The target is a DUF2325 domain-containing protein from Paenibacillaceae, possibly just one domain of it: MKLGAQDGKIKKTMTSYQLGHTGGERMKTIAVIGGSQKQTLERLARKQGCSIIFHSGKTGKKREKEFLPILRKADCVVIMAGALNHPSMWTVREVAEKLGKPIVYHQGFGATGALQKGAALIN

The starting design is a helical minibinder: SREKIEKLAIKYFRKFQRARKIGDELENELKILHDQYKKAVKKYGKNSKEAKELSKKIGKVIDKHNAVAVLAVKYRRITLRLLNLL

In silico complex, binder last:
């Protein structure tokens, strides 16, 4: 069966995704945005063989500039929905979409639950 | 065959794109609900019936979003593994 014009478009899009995700086996990084449990998250993540980049969600006026380098380093993003103001939440969402990073929301405050949700996106 | 692997990669990439679209729609719904929740808390208080009802709706949409986000990552992973065989 011959490929149509839509398949050619999809092939170009798939190739772009492949180039953006060509990494070997390496330690995966979870960005956790919101809350205050940095040390607990980092300790639990090391036990699971992944690393954490934590940010409280408190920023100055240039939210995108503050979140962009953090999210660029991450393989996925966990948003602590109960601990993050709405402008920061939407900025993180928009930056993650631009970078092609998957997002999950954690409604609780527990570090273990947040990590489990992040791990589901990287395993 | 190479053609069969390519067709499978396209199939799973389309599943990935569909999951991403559903996730985006759920995130837009969350934005609306969060705005409504903020207004309800301001007008009626955080312990009001109105705020609690919106909190429940937000939770249900979050659960759906998180499930489809996991599916999208799964489909992307399958797509990339197939492309690596080419």

The site has two main regions on the target. One is an N-terminal helix bearing Asp7, Ile10, Lys11, Met14, Tyr17 and Gln18. The other combines helical residues His86, Met89, Trp90 and Arg93 with a strand running through Val104 and Tyr105. Two binder helices lie across both.

All structures and binding changes here come from computer prediction, and none is measured. Each design is built on, and compared with, the best one so far, called the template.

## Design 1: positions 30 and 59

The binder's first helix changes leucine 30 to phenylalanine, and its second changes glycine 59 to alanine. Leu30 rests against the target's Tyr105, while Gly59 only grazes Gln107. Predicted binding is about the same. Phe30 reaches the target's Met89 and Trp90 as well as Tyr105, and Ala59 stays peripheral. The ring seems to fit without adding much, so the starting design remains the template.

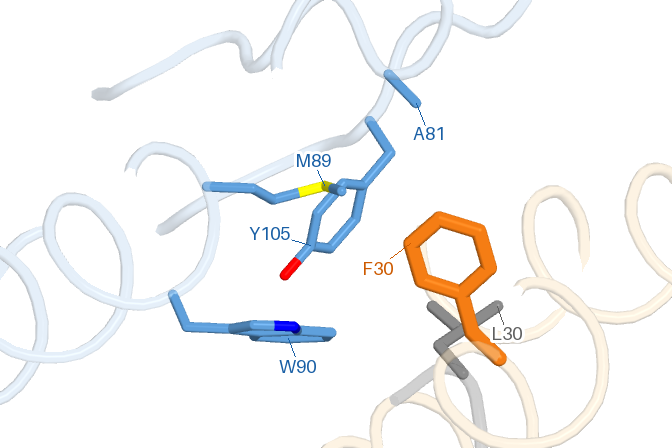
Leucine 30 to phenylalanine near the target's Met89, Trp90 and Tyr105, with the old side chain gray, the new one orange and target residues blue. Here and below, any dashes link polar atoms that lie close in one sampled model; the text goes by what most predictions agree on, which may be fewer bonds.

## Design 2: position 38

The substitution is lysine 38 to aspartate, in the first helix, where the lysine hardly meets the target's His86. This design is predicted to bind more tightly and becomes the template. Asp38 forms a hydrogen bond with His86. That bond may help, but so may simply removing a long, positive side chain from beside a histidine, which can itself carry positive charge.

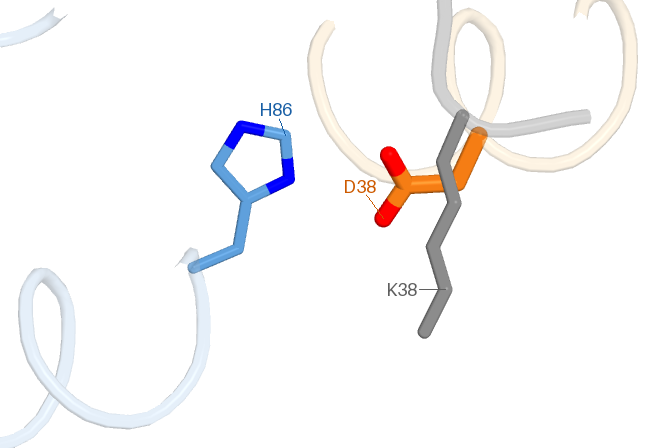
Lysine 38 to aspartate beside the target's His86.

## Design 3: positions 28 and 37

Asparagine 28 to glutamine is paired with tyrosine 37 to glutamine. In the template these first-helix residues just brush the target's Arg93 and His86, respectively. The prediction shows no real change in binding. Both glutamines stay on the fringe, which probably explains their small influence, and neither is kept.

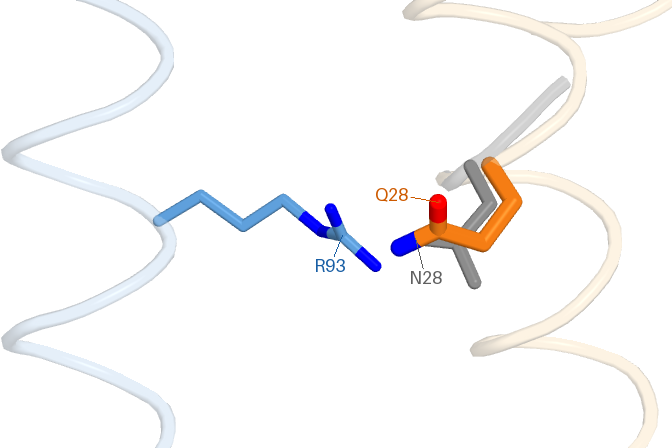
Asparagine 28 to glutamine near the target's Arg93.

## Design 4: positions 27 and 69

Next come glutamate 27 to alanine and alanine 69 to leucine. Glu27 forms a salt bridge with the target's Arg93 and a hydrogen bond with Tyr105. Ala69, on the second helix, lightly touches the target's Ile103, Val104 and Leu121.

The pair is predicted to bind far more weakly and is discarded. Ala27 still meets Arg93, but the salt bridge and the bond to Tyr105 are gone. Leu69 lies against the target's Pro102. Losing the carboxylate is a plausible cause, though leucine may also be too bulky beside the strand.

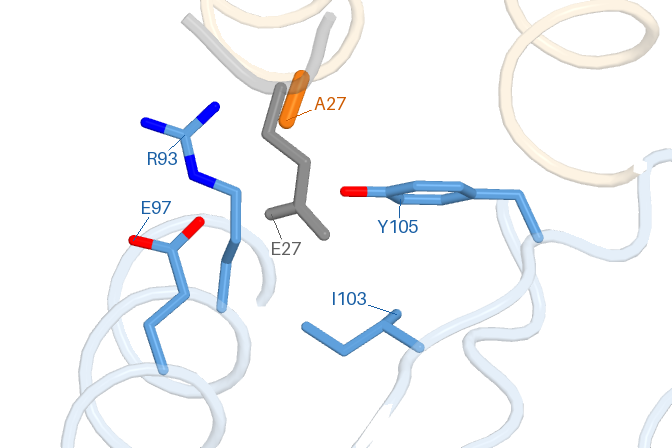
Glutamate 27 to alanine near the target's Arg93, Glu97 and Tyr105.

## Design 5: positions 6 and 69

Glutamate 6 to threonine accompanies alanine 69 to valine. Glu6 pairs with the target's Lys11, and Ala69 sits loosely by the strand. Modelled binding holds level, and the template stands. Thr6 trades the salt bridge for contact with the target's Leu3, while Val69 nestles against Val104 and Leu121. A modestly larger side chain appears to fit at 69, although a gain there could mask a loss at 6.

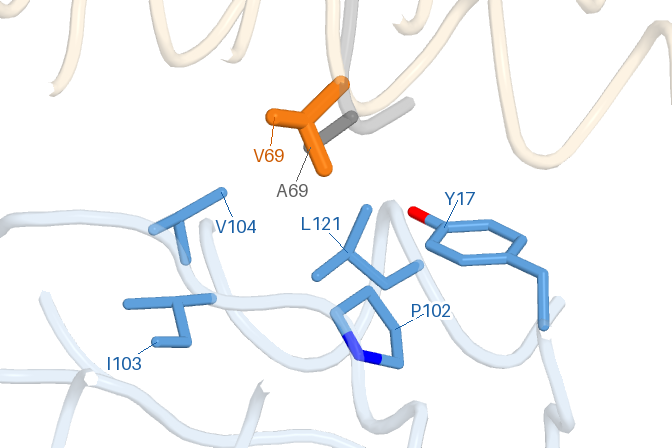
Alanine 69 to valine near the target's Pro102, Val104 and Leu121.

## Design 6: positions 31 and 62

The substitutions are lysine 31 to methionine and isoleucine 62 to lysine. Lys31 lies along the target's Trp90, and Ile62, on the second helix, covers Tyr105 and Gln107.

This design is predicted to bind more weakly and is dropped. Both new residues keep the same partners, but the binder's His34 loses contact with the target's Met89. Placing a charge on a nonpolar packing surface at 62 may be costly, as may removing a cation from beside the tryptophan ring. The two effects cannot be separated.

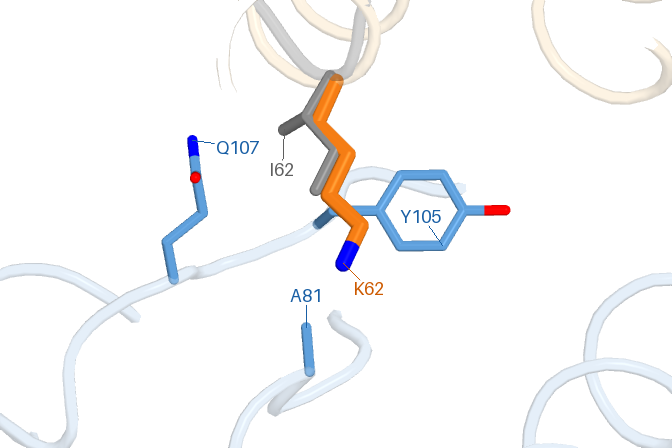
Isoleucine 62 to lysine near the target's Tyr105 and Gln107.

## Design 7: position 83

Late in the second helix, leucine 83 to phenylalanine replaces a side chain touching the target's Met14 and Gln18. Predicted binding scarcely moves. Phe83 meets the target's Asp7 and Lys11 instead, and the binder's Glu6 loses its salt bridge. This looks like an even exchange of contacts, and Leu83 stays.

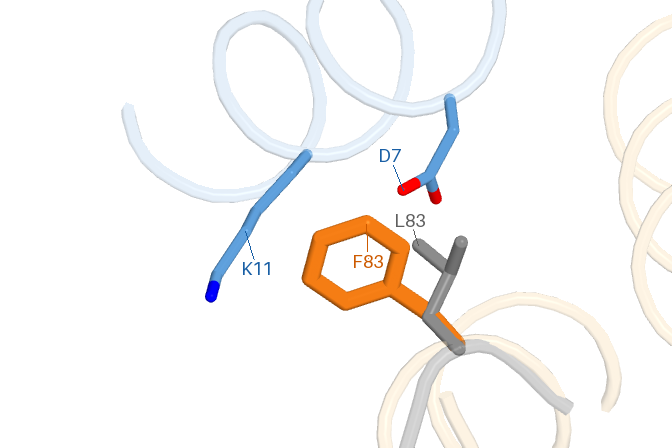
Leucine 83 to phenylalanine near the target's Asp7 and Lys11, with the old binder laid onto the new pose.

## Design 8: positions 34 and 77

Histidine 34 to tyrosine comes with arginine 77 to glutamate. His34 leans on the target's His86 and Met89, while Arg77 donates a hydrogen bond to the backbone of the target's Asn123.

Together they are predicted to bind more tightly, and both enter the template. Tyr34 keeps the histidine's partners and adds the target's Trp90. Glu77 gives up the backbone bond and only skims the target's His21. The larger ring may cover the hydrophobic patch better, but the charge reversal could also contribute.

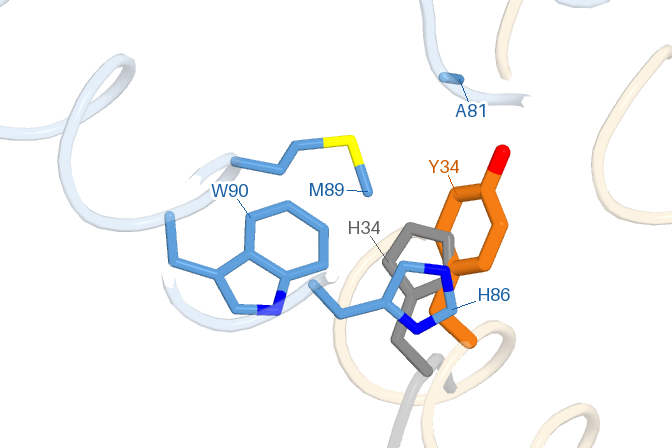
Histidine 34 to tyrosine near the target's His86, Met89 and Trp90.

## Design 9: position 80

The substitution is leucine 80 to methionine, at a second-helix position facing the target's Tyr17, Gln18 and His21. Binding is predicted to be similar, so leucine is retained. The pose shifts, with Met80 now against the target's Lys11 and Met14. This end of the interface may allow several comparable arrangements.

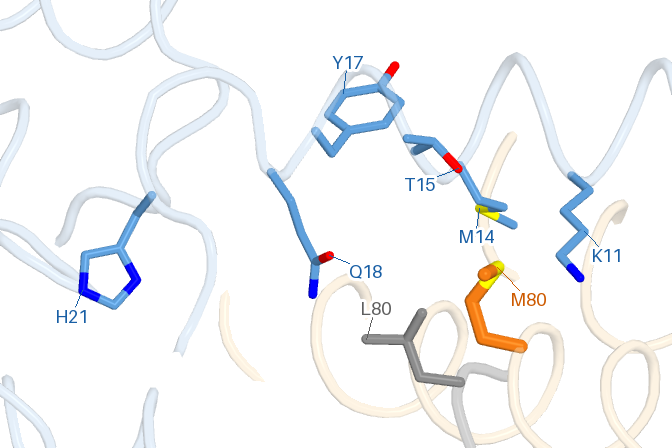
Leucine 80 to methionine near the target's Lys11, Met14, Tyr17 and Gln18.

## Design 10: position 80

Leucine 80 to phenylalanine puts a ring where the leucine meets the target's Tyr17, Gln18 and His21. The result is a predicted tie with the template, which stays. Phe80 touches the same residues, suggesting that its extra bulk finds nothing further to fill.

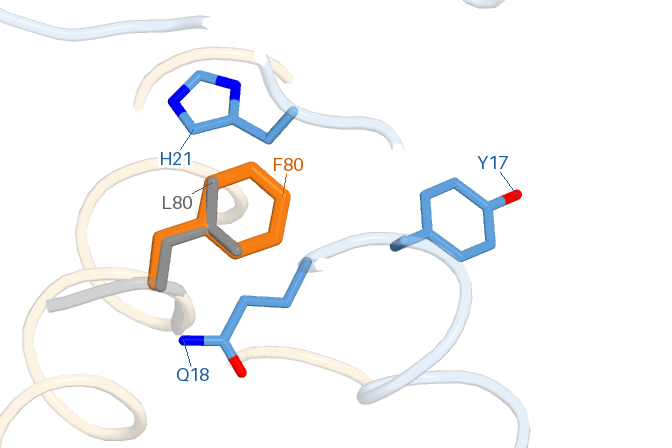
Leucine 80 to phenylalanine near the target's Tyr17, Gln18 and His21.

## Design 11: positions 7 and 38

Lysine 7 to tryptophan joins aspartate 38 to leucine. Lys7 has no consistent partner, whereas Asp38 is hydrogen-bonded to the target's His86. Predicted binding is essentially unchanged, and neither is adopted. Trp7 reaches the target's Met1, and Leu38 rests on His86. Unless the tryptophan compensates, the hydrogen bond at 38 seems dispensable.

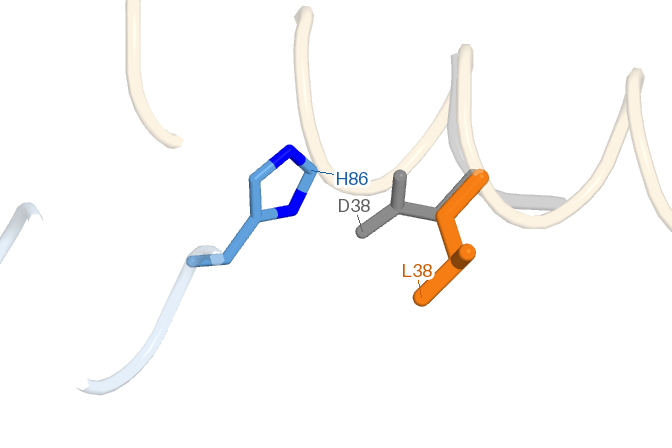
Aspartate 38 to leucine beside the target's His86.

## Design 12: positions 10 and 13

This design combines isoleucine 10 to valine with phenylalanine 13 to tyrosine. Both first-helix residues contact the target's Ile10 and Met14, and Phe13 also meets Thr13 and Tyr17. No clear binding difference is predicted, so the template stays. Val10 now faces the target's Met1 and Leu3, and Tyr13 keeps the old partners except Tyr17. The target's N-terminal region seems able to repack around them.

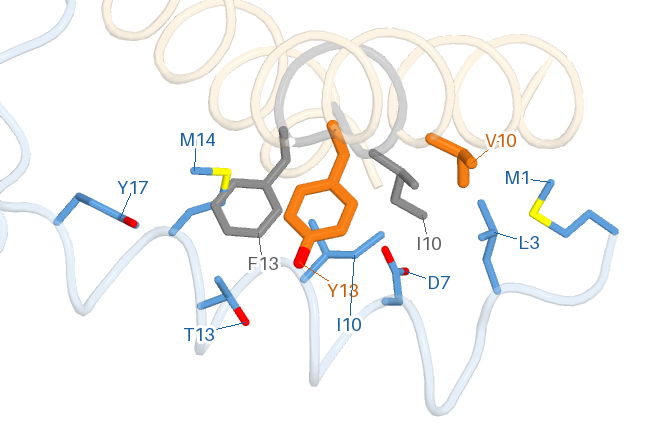
Phenylalanine 13 to tyrosine and isoleucine 10 to valine near the target's Leu3, Ile10, Met14 and Tyr17.

## Design 13: positions 10 and 73

Isoleucine 10 to valine returns, now with valine 73 to methionine. The binder's Ile10 touches the target's Ile10 and Met14, and Val73, on the second helix, touches Pro102 and Leu121. Predicted binding again matches the template, which is kept. Val10 makes only faint contact, while Met73 preserves the valine's partners. Apparently neither position demands an exact size.

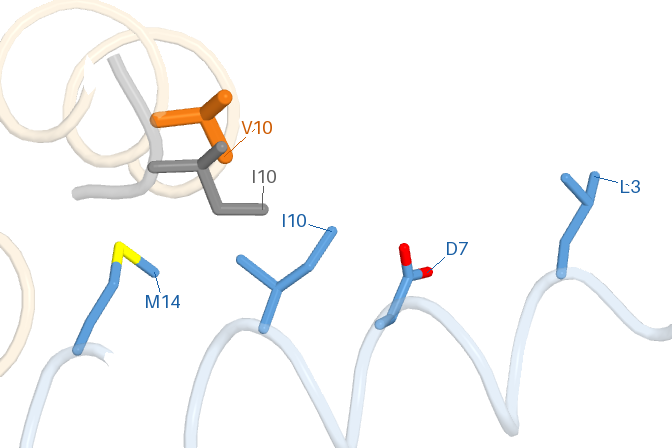
Isoleucine 10 to valine near the target's Ile10 and Met14.

## Design 14: position 38

Aspartate 38 to asparagine removes the charge from the residue bonded to the target's His86. The design is predicted to bind about as tightly, and aspartate stays. Asn38 makes a hydrogen bond to the same histidine, so a negative charge appears unnecessary here.

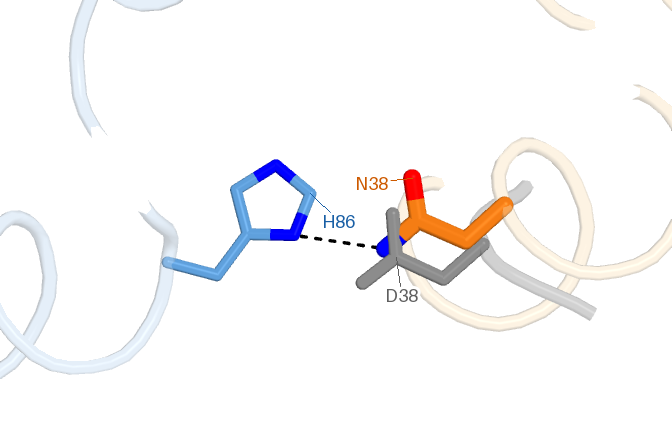
Aspartate 38 to asparagine beside the target's His86.

## Design 15: positions 13 and 73

Phenylalanine 13 to serine is combined with valine 73 to isoleucine. Phe13 spans the target's helix from Ile10 to Tyr17, and Val73 meets Pro102 and Leu121. Modelled binding is comparable, leaving the template in place. The pose shifts: Ser13 retains only the target's Ile10, and Ile73 contacts Tyr17 and Pro102. The rearrangement may offset the loss of the ring.

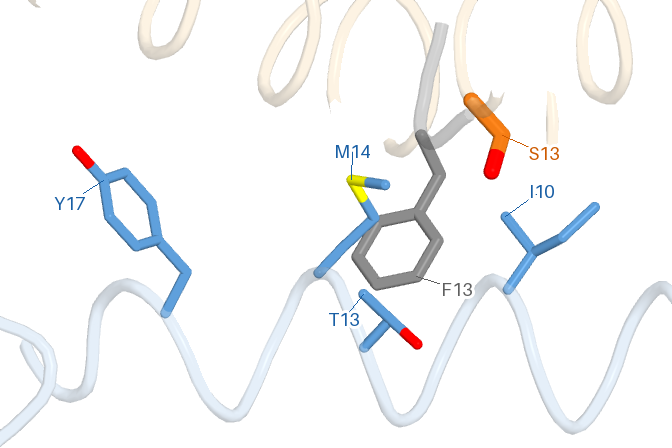
Phenylalanine 13 to serine near the target's Ile10, Thr13, Met14 and Tyr17.

## Design 16: positions 16 and 38

The substitutions are phenylalanine 16 to tyrosine and aspartate 38 to glutamine. Phe16 lies against the target's Tyr17, and Asp38 bonds to His86. Predicted binding stays level, and neither is carried forward. Tyr16 adds a hydrogen bond to Tyr17, while Gln38 nearly loses touch with His86. These changes may cancel, or both may matter little.

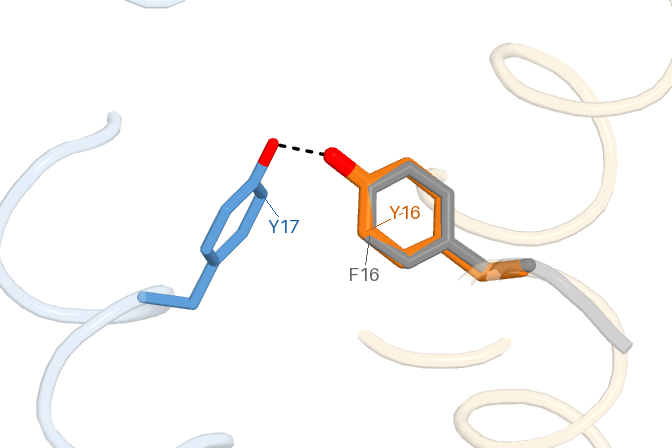
Phenylalanine 16 to tyrosine beside the target's Tyr17.

## Design 17: position 9

Alanine 9 to lysine lengthens a first-helix side chain that only grazes the target's Met14. There is no appreciable change in predicted binding, and alanine remains. Lys9 forms a salt bridge with the target's Asp7, but the pose shifts and the binder's Glu6 leaves Lys11 to sit near Asp7's like charge. One ion pair seems merely to replace another.

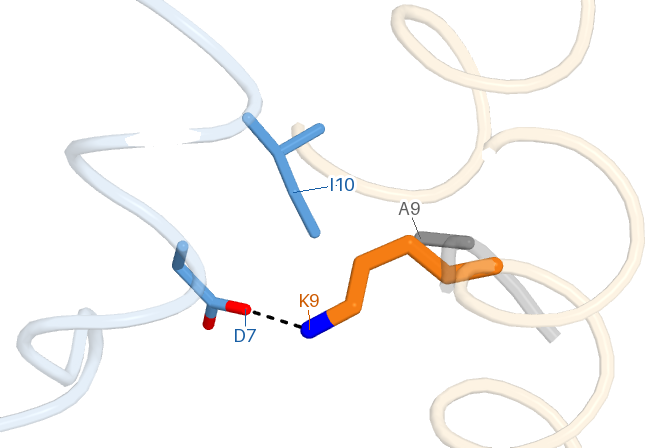
Alanine 9 to lysine near the target's Asp7 and Ile10, with the old binder laid onto the new pose.

## Design 18: position 80

Leucine 80 to isoleucine moves the branch point of the side chain facing the target's Tyr17, Gln18 and His21. The two are predicted to bind alike, so the template is unchanged. Ile80 keeps Tyr17 and His21 but loses Gln18. The position appears indifferent among the nonpolar shapes tried.

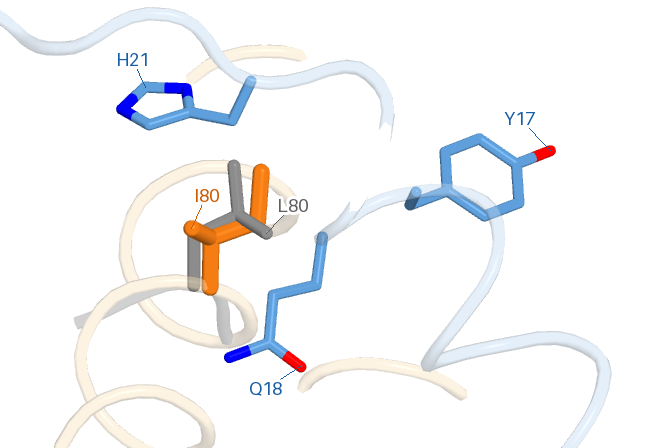
Leucine 80 to isoleucine near the target's Tyr17, Gln18 and His21.

## Design 19: positions 6 and 13

Glutamate 6 to isoleucine is paired with phenylalanine 13 to tryptophan. Glu6 touches the target's Met1 and forms a salt bridge with Lys11, while Phe13 covers Ile10, Thr13, Met14 and Tyr17. Predicted binding is much the same, and neither is kept. Ile6 meets the target's Leu3, and Trp13 holds the old partners except Thr13. Here too, the region seems to accept varied side chains.

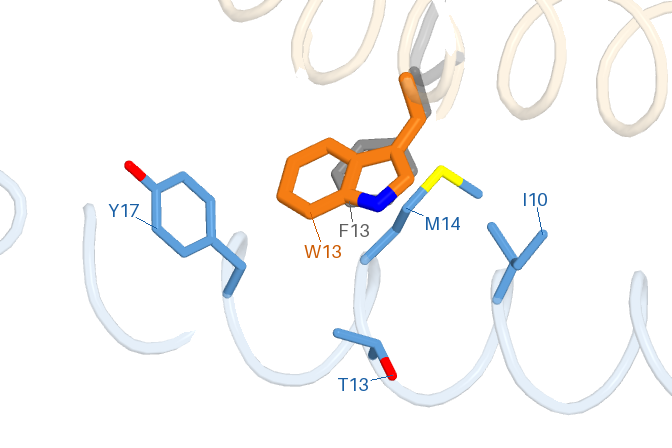
Phenylalanine 13 to tryptophan near the target's Ile10, Thr13, Met14 and Tyr17.

## What the predictions favor

The best overall is design 8, which carries lysine 38 to aspartate, histidine 34 to tyrosine and arginine 77 to glutamate. It is predicted to bind far more tightly than the start, with a confidently modelled interface: SREKIEKLAIKYFRKFQRARKIGDELENELKILYDQYDKAVKKYGKNSKEAKELSKKIGKVIDKHNAVAVLAVKYREITLRLLNLL

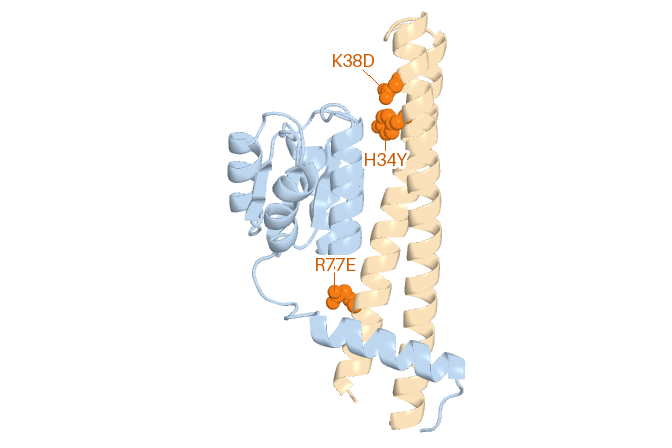
The final complex, with the target pale blue, the binder pale orange and side chains that differ from the start as orange spheres.

The predictions favor a binder that grips the target's His86, Met89, Trp90, Arg93 and Tyr105. Tyrosine at binder position 34 suits the hydrophobic patch, though it is tested only together with Glu77. At 38, aspartate and asparagine both serve, as do leucine and glutamine in paired substitutions, so avoiding lysine seems to be the main requirement.

They also favor keeping the binder's Glu27 against the target's Arg93 and Tyr105, Lys31 along Trp90, nonpolar Ile62 over Tyr105, and a small residue at 69. The combinations to avoid are Ala27 with Leu69, and Met31 with Lys62.

Facing the target's N-terminal helix, binder positions 6, 10, 13, 80 and 83 supply many contacts but tolerate varied side chains. Extra bulk or a new salt bridge in this region brings no predicted gain.